# A nanobody interface on a MarR family regulator

The target is a DNA-binding MarR family transcriptional regulator from Pseudomonadota, possibly a single domain of it: MTDSIGFLLNDTARLYRRTLDGMLRDLGMTSLQWRTVARLNREPGMRQSELADLLEVEPITLSRMIDRLADSGMVCRKPDPNDRRAWNLYLTDKTDGLIRQLEAEARRVEDHAFAGLSQDERHVLAGLVERVRANLSRKEAVDA

The starting binder is a 112-residue nanobody: EVQLVESGGGLVQAGGSLRLSCVASGIILDDKRHAWYRQPPGNERDWVATIRDDDAKYADSVKGRFTVSRDNAKNTLYLQMNSLEPEDTATYYCWDNKHMIWGQGTLVTVSS

Modelled complex:
């Protein structure tokens, strides 16, 4: 009997993250640090509170991380125009080298993880995973 | 001195298309991070799309309908908006990350 697709997805995600974290450890980077930088690279100007919720960490834990990134010049805080008590977060250009390193390690993990799959197989897999992700992201309206 | 000026907004019927432009002056747009945001009436500013080099990312609500691009020769960032819906009604702003500046915004109204 084969494992369910749900089990395989969950276990694959765990192994994928573990592999990536291992490679990032050699760069002296914690999982929280790289996840923070990666998210802000995608979406500049996230509110600090929203980022803490997204990363599933306590607000104080993220605040300490952001303080360190700000002190090193990698992150800039700007007051939210609609709420003076809130901060919007931006990566500075000082992160460009770090981002390139992160992208290179991400490619190495992908090459390792998908070794032996053809380009057609990778394309099909990406499409299928995106459909599953979209289903899981939708707010459920099952009472119709 | 450094400015981003959006244009191309207006009134359009649902299902229609618009192309927004963001022209930079006082700086030269590079391949670094640029973005589009929108602010629906009475709501907070929401992220729409980001481009760095040729890599673009989109909010789920616009994915497949909107395309961000940059023309370095014209010093202009674009947002192509297709299959517009009333929920896309907002003031659209462009963002330059290097100088951390916003444009003035251009209003898009999508009628049903």
């Amino acid at each position: 009997m084969t494992d369910s697709i749900g089990f395989l997805l969950n276990d694959t995600a765990r192994l994928y993250r573990r592999t990536l974290d291992g490679m990032l450890r050699d760069l002296g980077m914690t999982s929280l640090q790289w996840r923070t930088v990666a998210r802000l690279n995608r979406e500049p100007g996230m509110r600090q509170s929203e980022l803490a919720d997204l990363l599933e960490v306590e607000p104080i834990t993220l605040s300490r991380m952001i303080d360190r990134l700000a002190d090193s010049g990698m992150v800039c805080r700007k007051p939210d125009p609609n709420d003076r008590r809130a901060w919007n977060l931006y990566l500075t250009d000082k992160t460009d080298g770090l981002i390139r390193q992160l992208e290179a390690e991400a490619r190495r993990v992908e090459d390792h993880a998908f070794a032996g799959l053809s380009q057609d197989e990778r394309h099909v897999l990406a499409g299928l995973v995106e459909r599953v992700r979209a289903n899981l992201s939708r707010k459920e309206a099952v009472d119709a | 001195e450094v400015q981003l000026v959006e244009s191309g907004g207006g009134l359009v019927q649902a299902g229609g298309s618009l192309r927004l432009s963001c022209v930079a002056s006082g700086i030269i747009l590079d391949d670094k991070r640029h973005a589009w945001y929108r602010q629906p009436p009475g709501n907070e500013r929401d992220w729409v799309a980001t481009i760095r080099d040729d890599d673009a990312k989109y909010a789920d609500s616009v994915k497949g309908r909107f395309t961000v691009s940059r023309d370095n020769a014209k010093n202009t960032l674009y947002l192509q908006m297709n299959s517009l819906e009333p929920e896309d009604t907002a003031t659209y702003y462009c963002w330059d990350n290097k100088h951390m500046i916003w444009g003035q915004g251009t209003l898009v109204t999508v009628s049903s």

The site spans the target's Asn41 to Arg47, strands bearing Cys76, Lys78, Tyr90 and Leu91, and helical surfaces from Asp93 to Glu103 and around Arg133. Numbering is sequential along each chain and follows no antibody scheme.

All structures and binding changes here come from a computational model, not from observation. Each variant is built on, and compared with, the reference: the best design so far.

## CDR1 and CDR3 at the acidic patch and strands

The first variant combines Lys32Asn and Lys98Gly. Binder Lys32 forms a salt bridge with target Asp96, while Lys98 rests against target Asp93. The result is a predicted loss, with no reliable pose. Removing two positive charges beside acidic residues may be responsible.

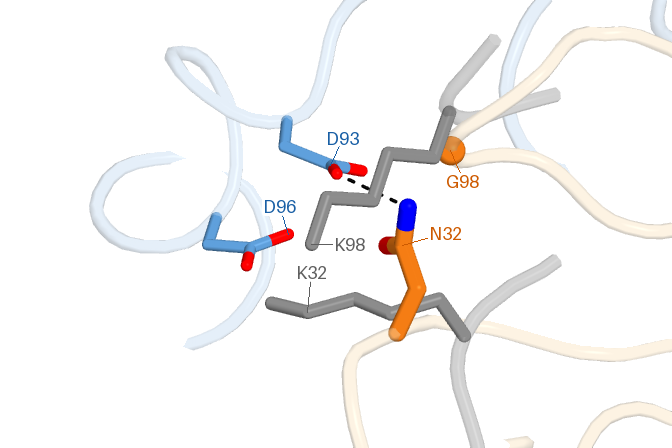
Lys32Asn and Lys98Gly near target Asp93 and Asp96, with old side chains gray, new ones orange and target residues blue. Each close-up shows one of several predicted models, with close polar atoms joined by dashes; the text goes by what most predictions agree on, which may be fewer bonds.

Lys32Glu reverses the charge facing target Asp96, and Met100Tyr replaces a side chain lying on target Cys76 and Lys78. Together they bring a large predicted loss. The model cannot place the binder confidently, so charge repulsion and a poorly fitting ring both remain possible causes.

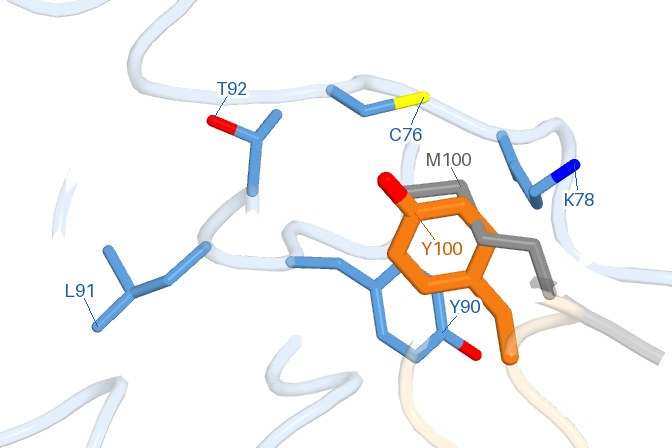
Met100Tyr beside target Cys76, Lys78 and Tyr90.

## CDR2 around Arg42 and Glu103

Arg52Thr shortens a binder residue that touches target Ile99 and pairs with target Glu103. A loss is predicted, and the pose is uncertain. Threonine is probably too short to cover this surface.

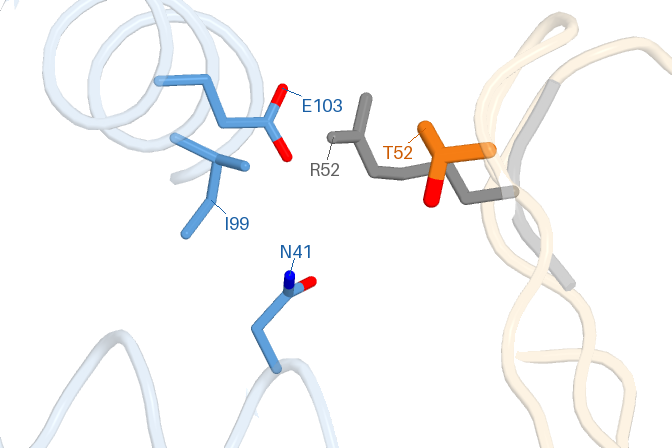
Arg52Thr near target Asn41, Ile99 and Glu103.

Lys57His alters a side chain lying against target Arg42. This gives a predicted gain and becomes the reference. Histidine keeps the contact, while binder Glu44 now touches target Asn82 and binder Arg52 hydrogen-bonds to target Asn41. A mostly neutral ring plausibly suits an arginine neighbor better than another positive charge does.

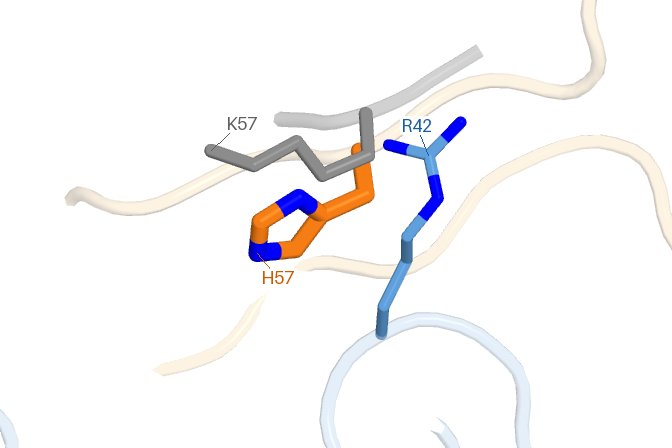
Lys57His beside target Arg42.

Tyr58Trp enlarges a binder residue whose backbone hydrogen-bonds to target Arg42. Predicted binding is essentially unchanged, and the reference stands. The bond persists, as suits a contact that does not use the side chain.

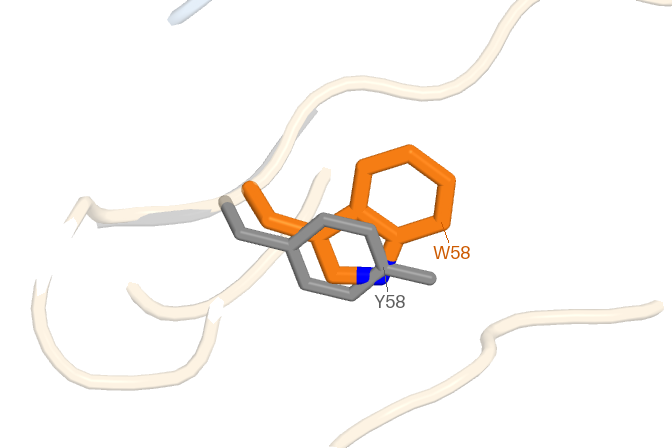
Tyr58Trp, with no target residue close enough to be drawn.

## CDR3 and CDR1 beside Leu91

Asn97Met replaces the binder amide that hydrogen-bonds to the backbone of target Leu91. The predicted loss is large. Methionine packs against target Leu91 and Thr92, but the pose shifts, and binder Tyr37 and Thr50 lose their own bonds to the target backbone. Asn97 appears to hold the binder in register, a role that packing does not replace.

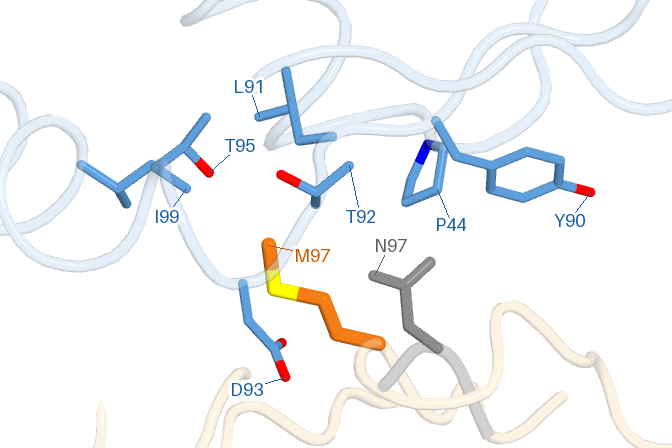
Asn97Met near target Tyr90, Leu91 and Thr92.

The next variant pairs Asn97Met with Lys32Trp, at a lysine that only grazes target Asp96 in this reference. Again there is a large predicted loss, now without a dependable pose. Since Asn97Met is costly alone, little can be concluded about the tryptophan.

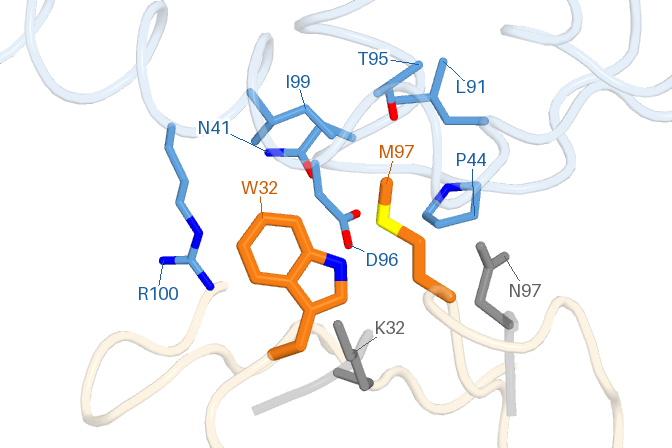
Asn97Met and Lys32Trp near target Leu91, Asp96 and Arg100.

Arg33Lys accompanies Asn97Gly. Binder Arg33 hydrogen-bonds to target Asn41 and lies against target Pro44 and Leu91, whose backbone Asn97 holds. The pair produces a large predicted loss. Lysine retains Asn41 and Pro44 but no longer reaches Leu91, and glycine makes no lasting contact. Binder Arg52 and Tyr58 also lose hydrogen bonds. Releasing Leu91 from both sides may explain the result, though the two mutations cannot be separated.

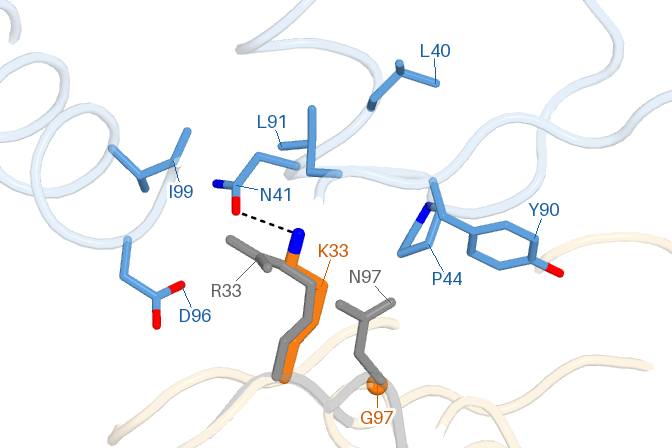
Arg33Lys and Asn97Gly near target Asn41, Pro44 and Leu91.

## The helical face from Asp93 to Glu103

Arg52Phe removes a binder arginine that bonds to target Asn41 and Glu103 but sits near the like charge of target Arg100. The outcome is a predicted gain, and Phe52 is carried forward. Its ring lies across target Asp96, Ile99 and Arg100, and binder Lys32 acquires a salt bridge to target Asp93. Broad packing and relief of repulsion apparently outweigh the surrendered polar bonds.

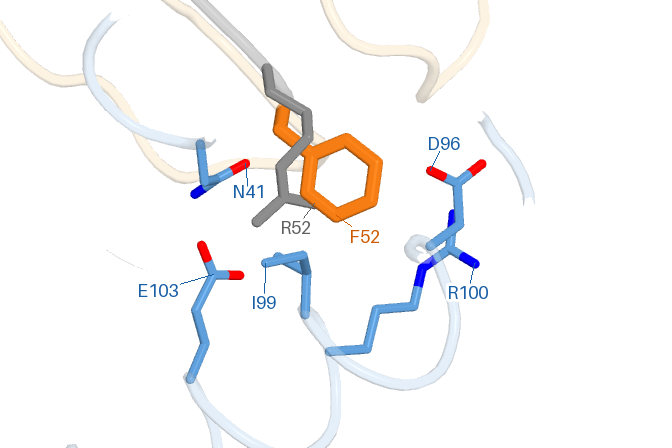
Arg52Phe among target Asp96, Ile99, Arg100 and Glu103.

Asp55Asn and Lys98Arg come together. Binder Asp55 presses against the similarly charged target Glu103, while Lys98 forms a salt bridge with target Asp93. A gain is predicted, and both mutations enter the reference. Asn55 hydrogen-bonds to Glu103, and Arg98 maintains the bridge to Asp93, although binder Lys32 loses its own. Trading repulsion for a hydrogen bond is a plausible benefit, but neither mutation is tested alone.

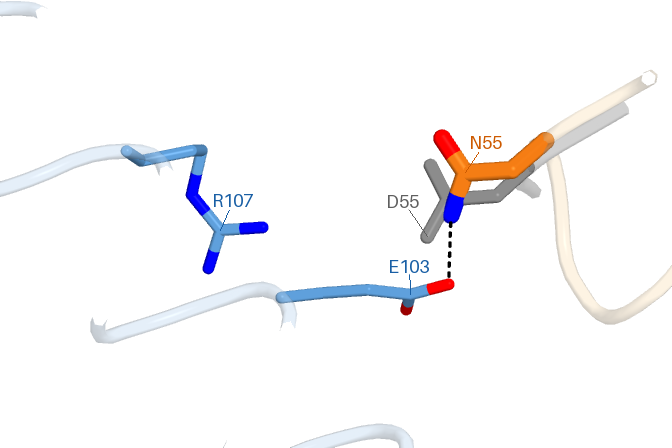
Asp55Asn near target Glu103 and Arg107.

## The segment from Asn41 to Pro44

Thr50Ile changes a binder residue that hydrogen-bonds to the backbone of target Arg42 and touches target Pro44. It brings a predicted loss. Isoleucine still meets Pro44 but has no hydroxyl for the bond, and binder Tyr58 loses its bond to Arg42 too. New contacts, including one from binder His57 to Arg42, seemingly fail to compensate.

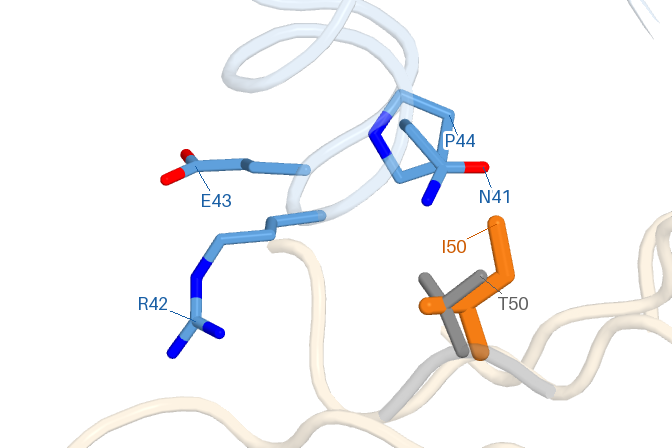
Thr50Ile beside target Arg42, Glu43 and Pro44.

Arg33Asn shortens the binder side chain spanning target Asn41, Pro44 and Leu91. A large predicted loss follows, and no trustworthy pose emerges. Asparagine can hydrogen-bond, but probably lacks the reach to join these three residues.

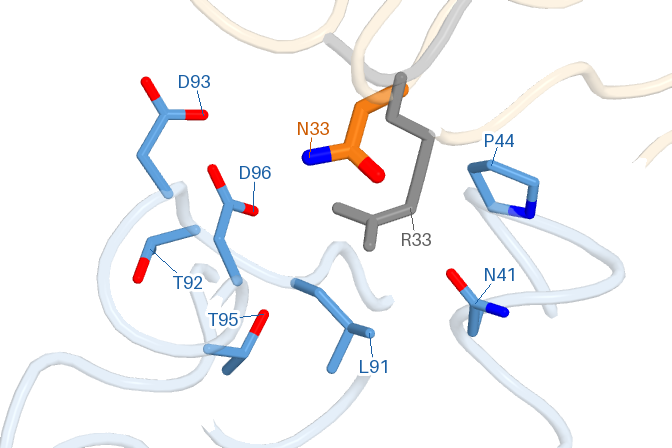
Arg33Asn near target Asn41, Pro44 and Leu91, with the variant laid onto the earlier design's pose.

## CDR2 and CDR1 along Asp96 to Glu103

Asn55Met replaces the binder's hydrogen-bond partner for target Glu103. There is no clear predicted gain or loss, so Asn55 stays. Methionine packs against Glu103 instead, and binder Asp53 is no longer close to that like charge. The hydrogen bond itself therefore seems replaceable.

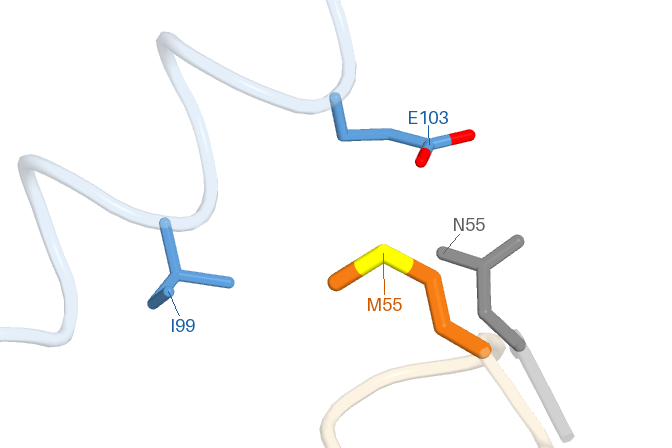
Asn55Met near target Ile99 and Glu103.

Lys32Arg and His57Tyr modify the binder's salt bridge to target Asp96 and its contact with target Arg42. Predicted binding holds about level, and neither is kept. Arg32 bridges both target Asp93 and Asp96, while Tyr57 stays on Arg42 and adds hydrogen bonds to target Asn41 and Glu103. The contacts do not explain why these additions bring no benefit.

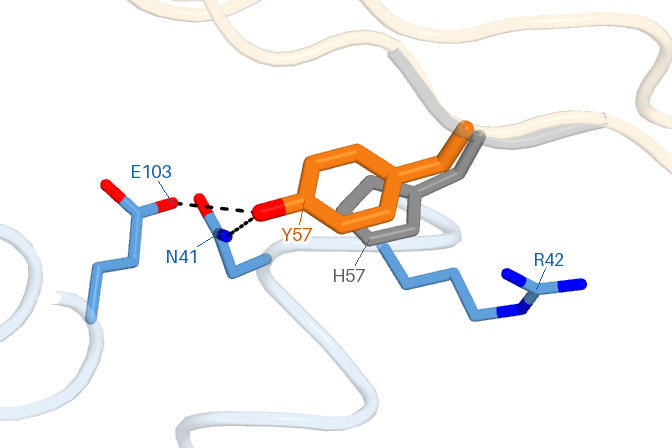
His57Tyr near target Asn41, Arg42 and Glu103.

Phe52Trp enlarges the ring covering target Asp96, Ile99 and Arg100, while Asn55Gly removes the side chain bonded to target Glu103. The model predicts a large loss. Tryptophan touches the same three residues, and glycine has no stable contact. The bulkier ring, the missing Glu103 contact or a more flexible loop could each contribute.

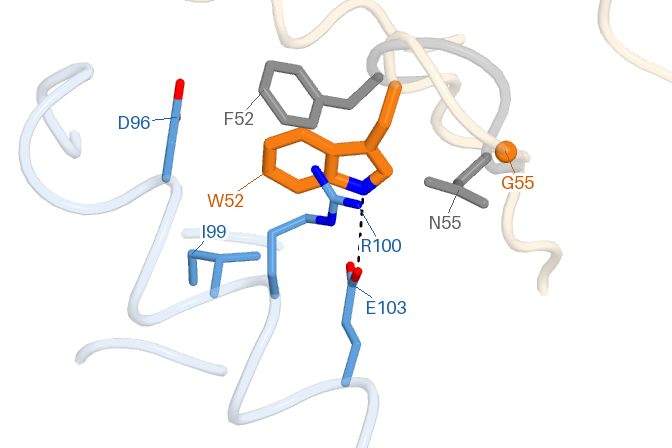
Phe52Trp and Asn55Gly near target Asp96, Ile99, Arg100 and Glu103, with the old binder laid onto the new pose.

Phe52Ile replaces the same ring, alongside Asp53Thr at a binder acid that pairs with target Arg100 and lies near target Glu103. This combination gives a large predicted loss. Isoleucine touches only target Asn41, threonine makes no persistent contact, and binder Asn55 lets go of Glu103. CDR2 appears to lose its hold on the helix, with each mutation's share unknown.

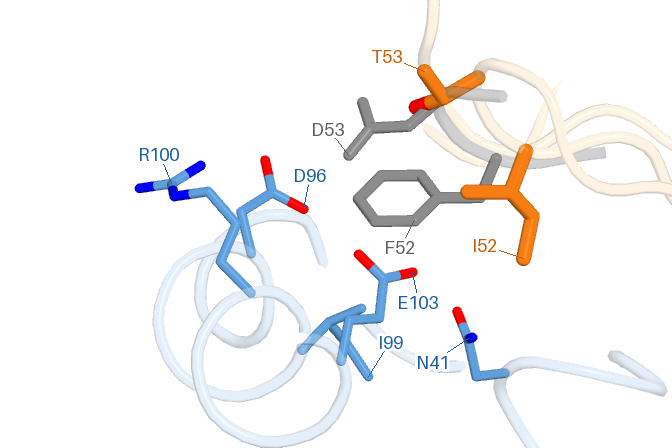
Phe52Ile and Asp53Thr near target Asn41, Arg100 and Glu103.

Phe52Leu changes only the ring spanning target Asp96, Ile99 and Arg100. The result is a predicted loss. Leucine retains just Ile99, and binder Arg33 slips off target Pro44. Hydrophobicity alone seems insufficient: the breadth of the flat ring probably matters.

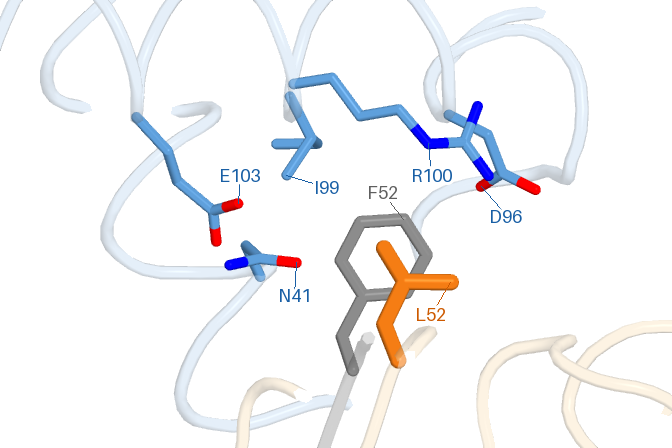
Phe52Leu near target Asp96, Ile99 and Arg100.

## The assembled interface

The best design carries Arg52Phe, Asp55Asn, Lys57His and Lys98Arg: EVQLVESGGGLVQAGGSLRLSCVASGIILDDKRHAWYRQPPGNERDWVATIFDDNAHYADSVKGRFTVSRDNAKNTLYLQMNSLEPEDTATYYCWDNRHMIWGQGTLVTVSS

It shows a large predicted gain over the starting nanobody, and its interface is modelled with confidence.

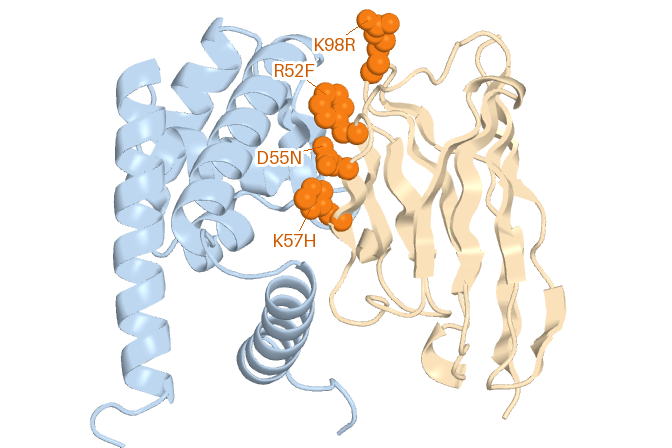
The final complex, with the target pale blue, the binder pale orange and side chains that differ from the start as orange spheres.

The predictions favor a binder anchored to the target backbone, with Asn97 bonded to target Leu91 and Thr50 to target Arg42. A long Arg33 ties together target Asn41, Pro44 and Leu91. Binder Tyr37, Glu44, Trp47, Asp60, Lys63 and Trp95 add modelled contacts whose importance is untested.

On the helix, the predictions favor phenylalanine at binder position 52 and an uncharged side chain at 55 that reaches target Glu103. Histidine is preferred to lysine at 57, beside target Arg42. Positive residues at binder positions 32 and 98, facing target Asp96 and Asp93, are consistent with the results, as are Asp53 opposite target Arg100 and Met100 on the strands, but these are changed only in pairs.

The changes to avoid, on these predictions, are nonpolar replacements for the backbone anchors, a short side chain at binder position 33, and smaller nonaromatic residues at 52. Extra contacts alone do not assure a predicted gain.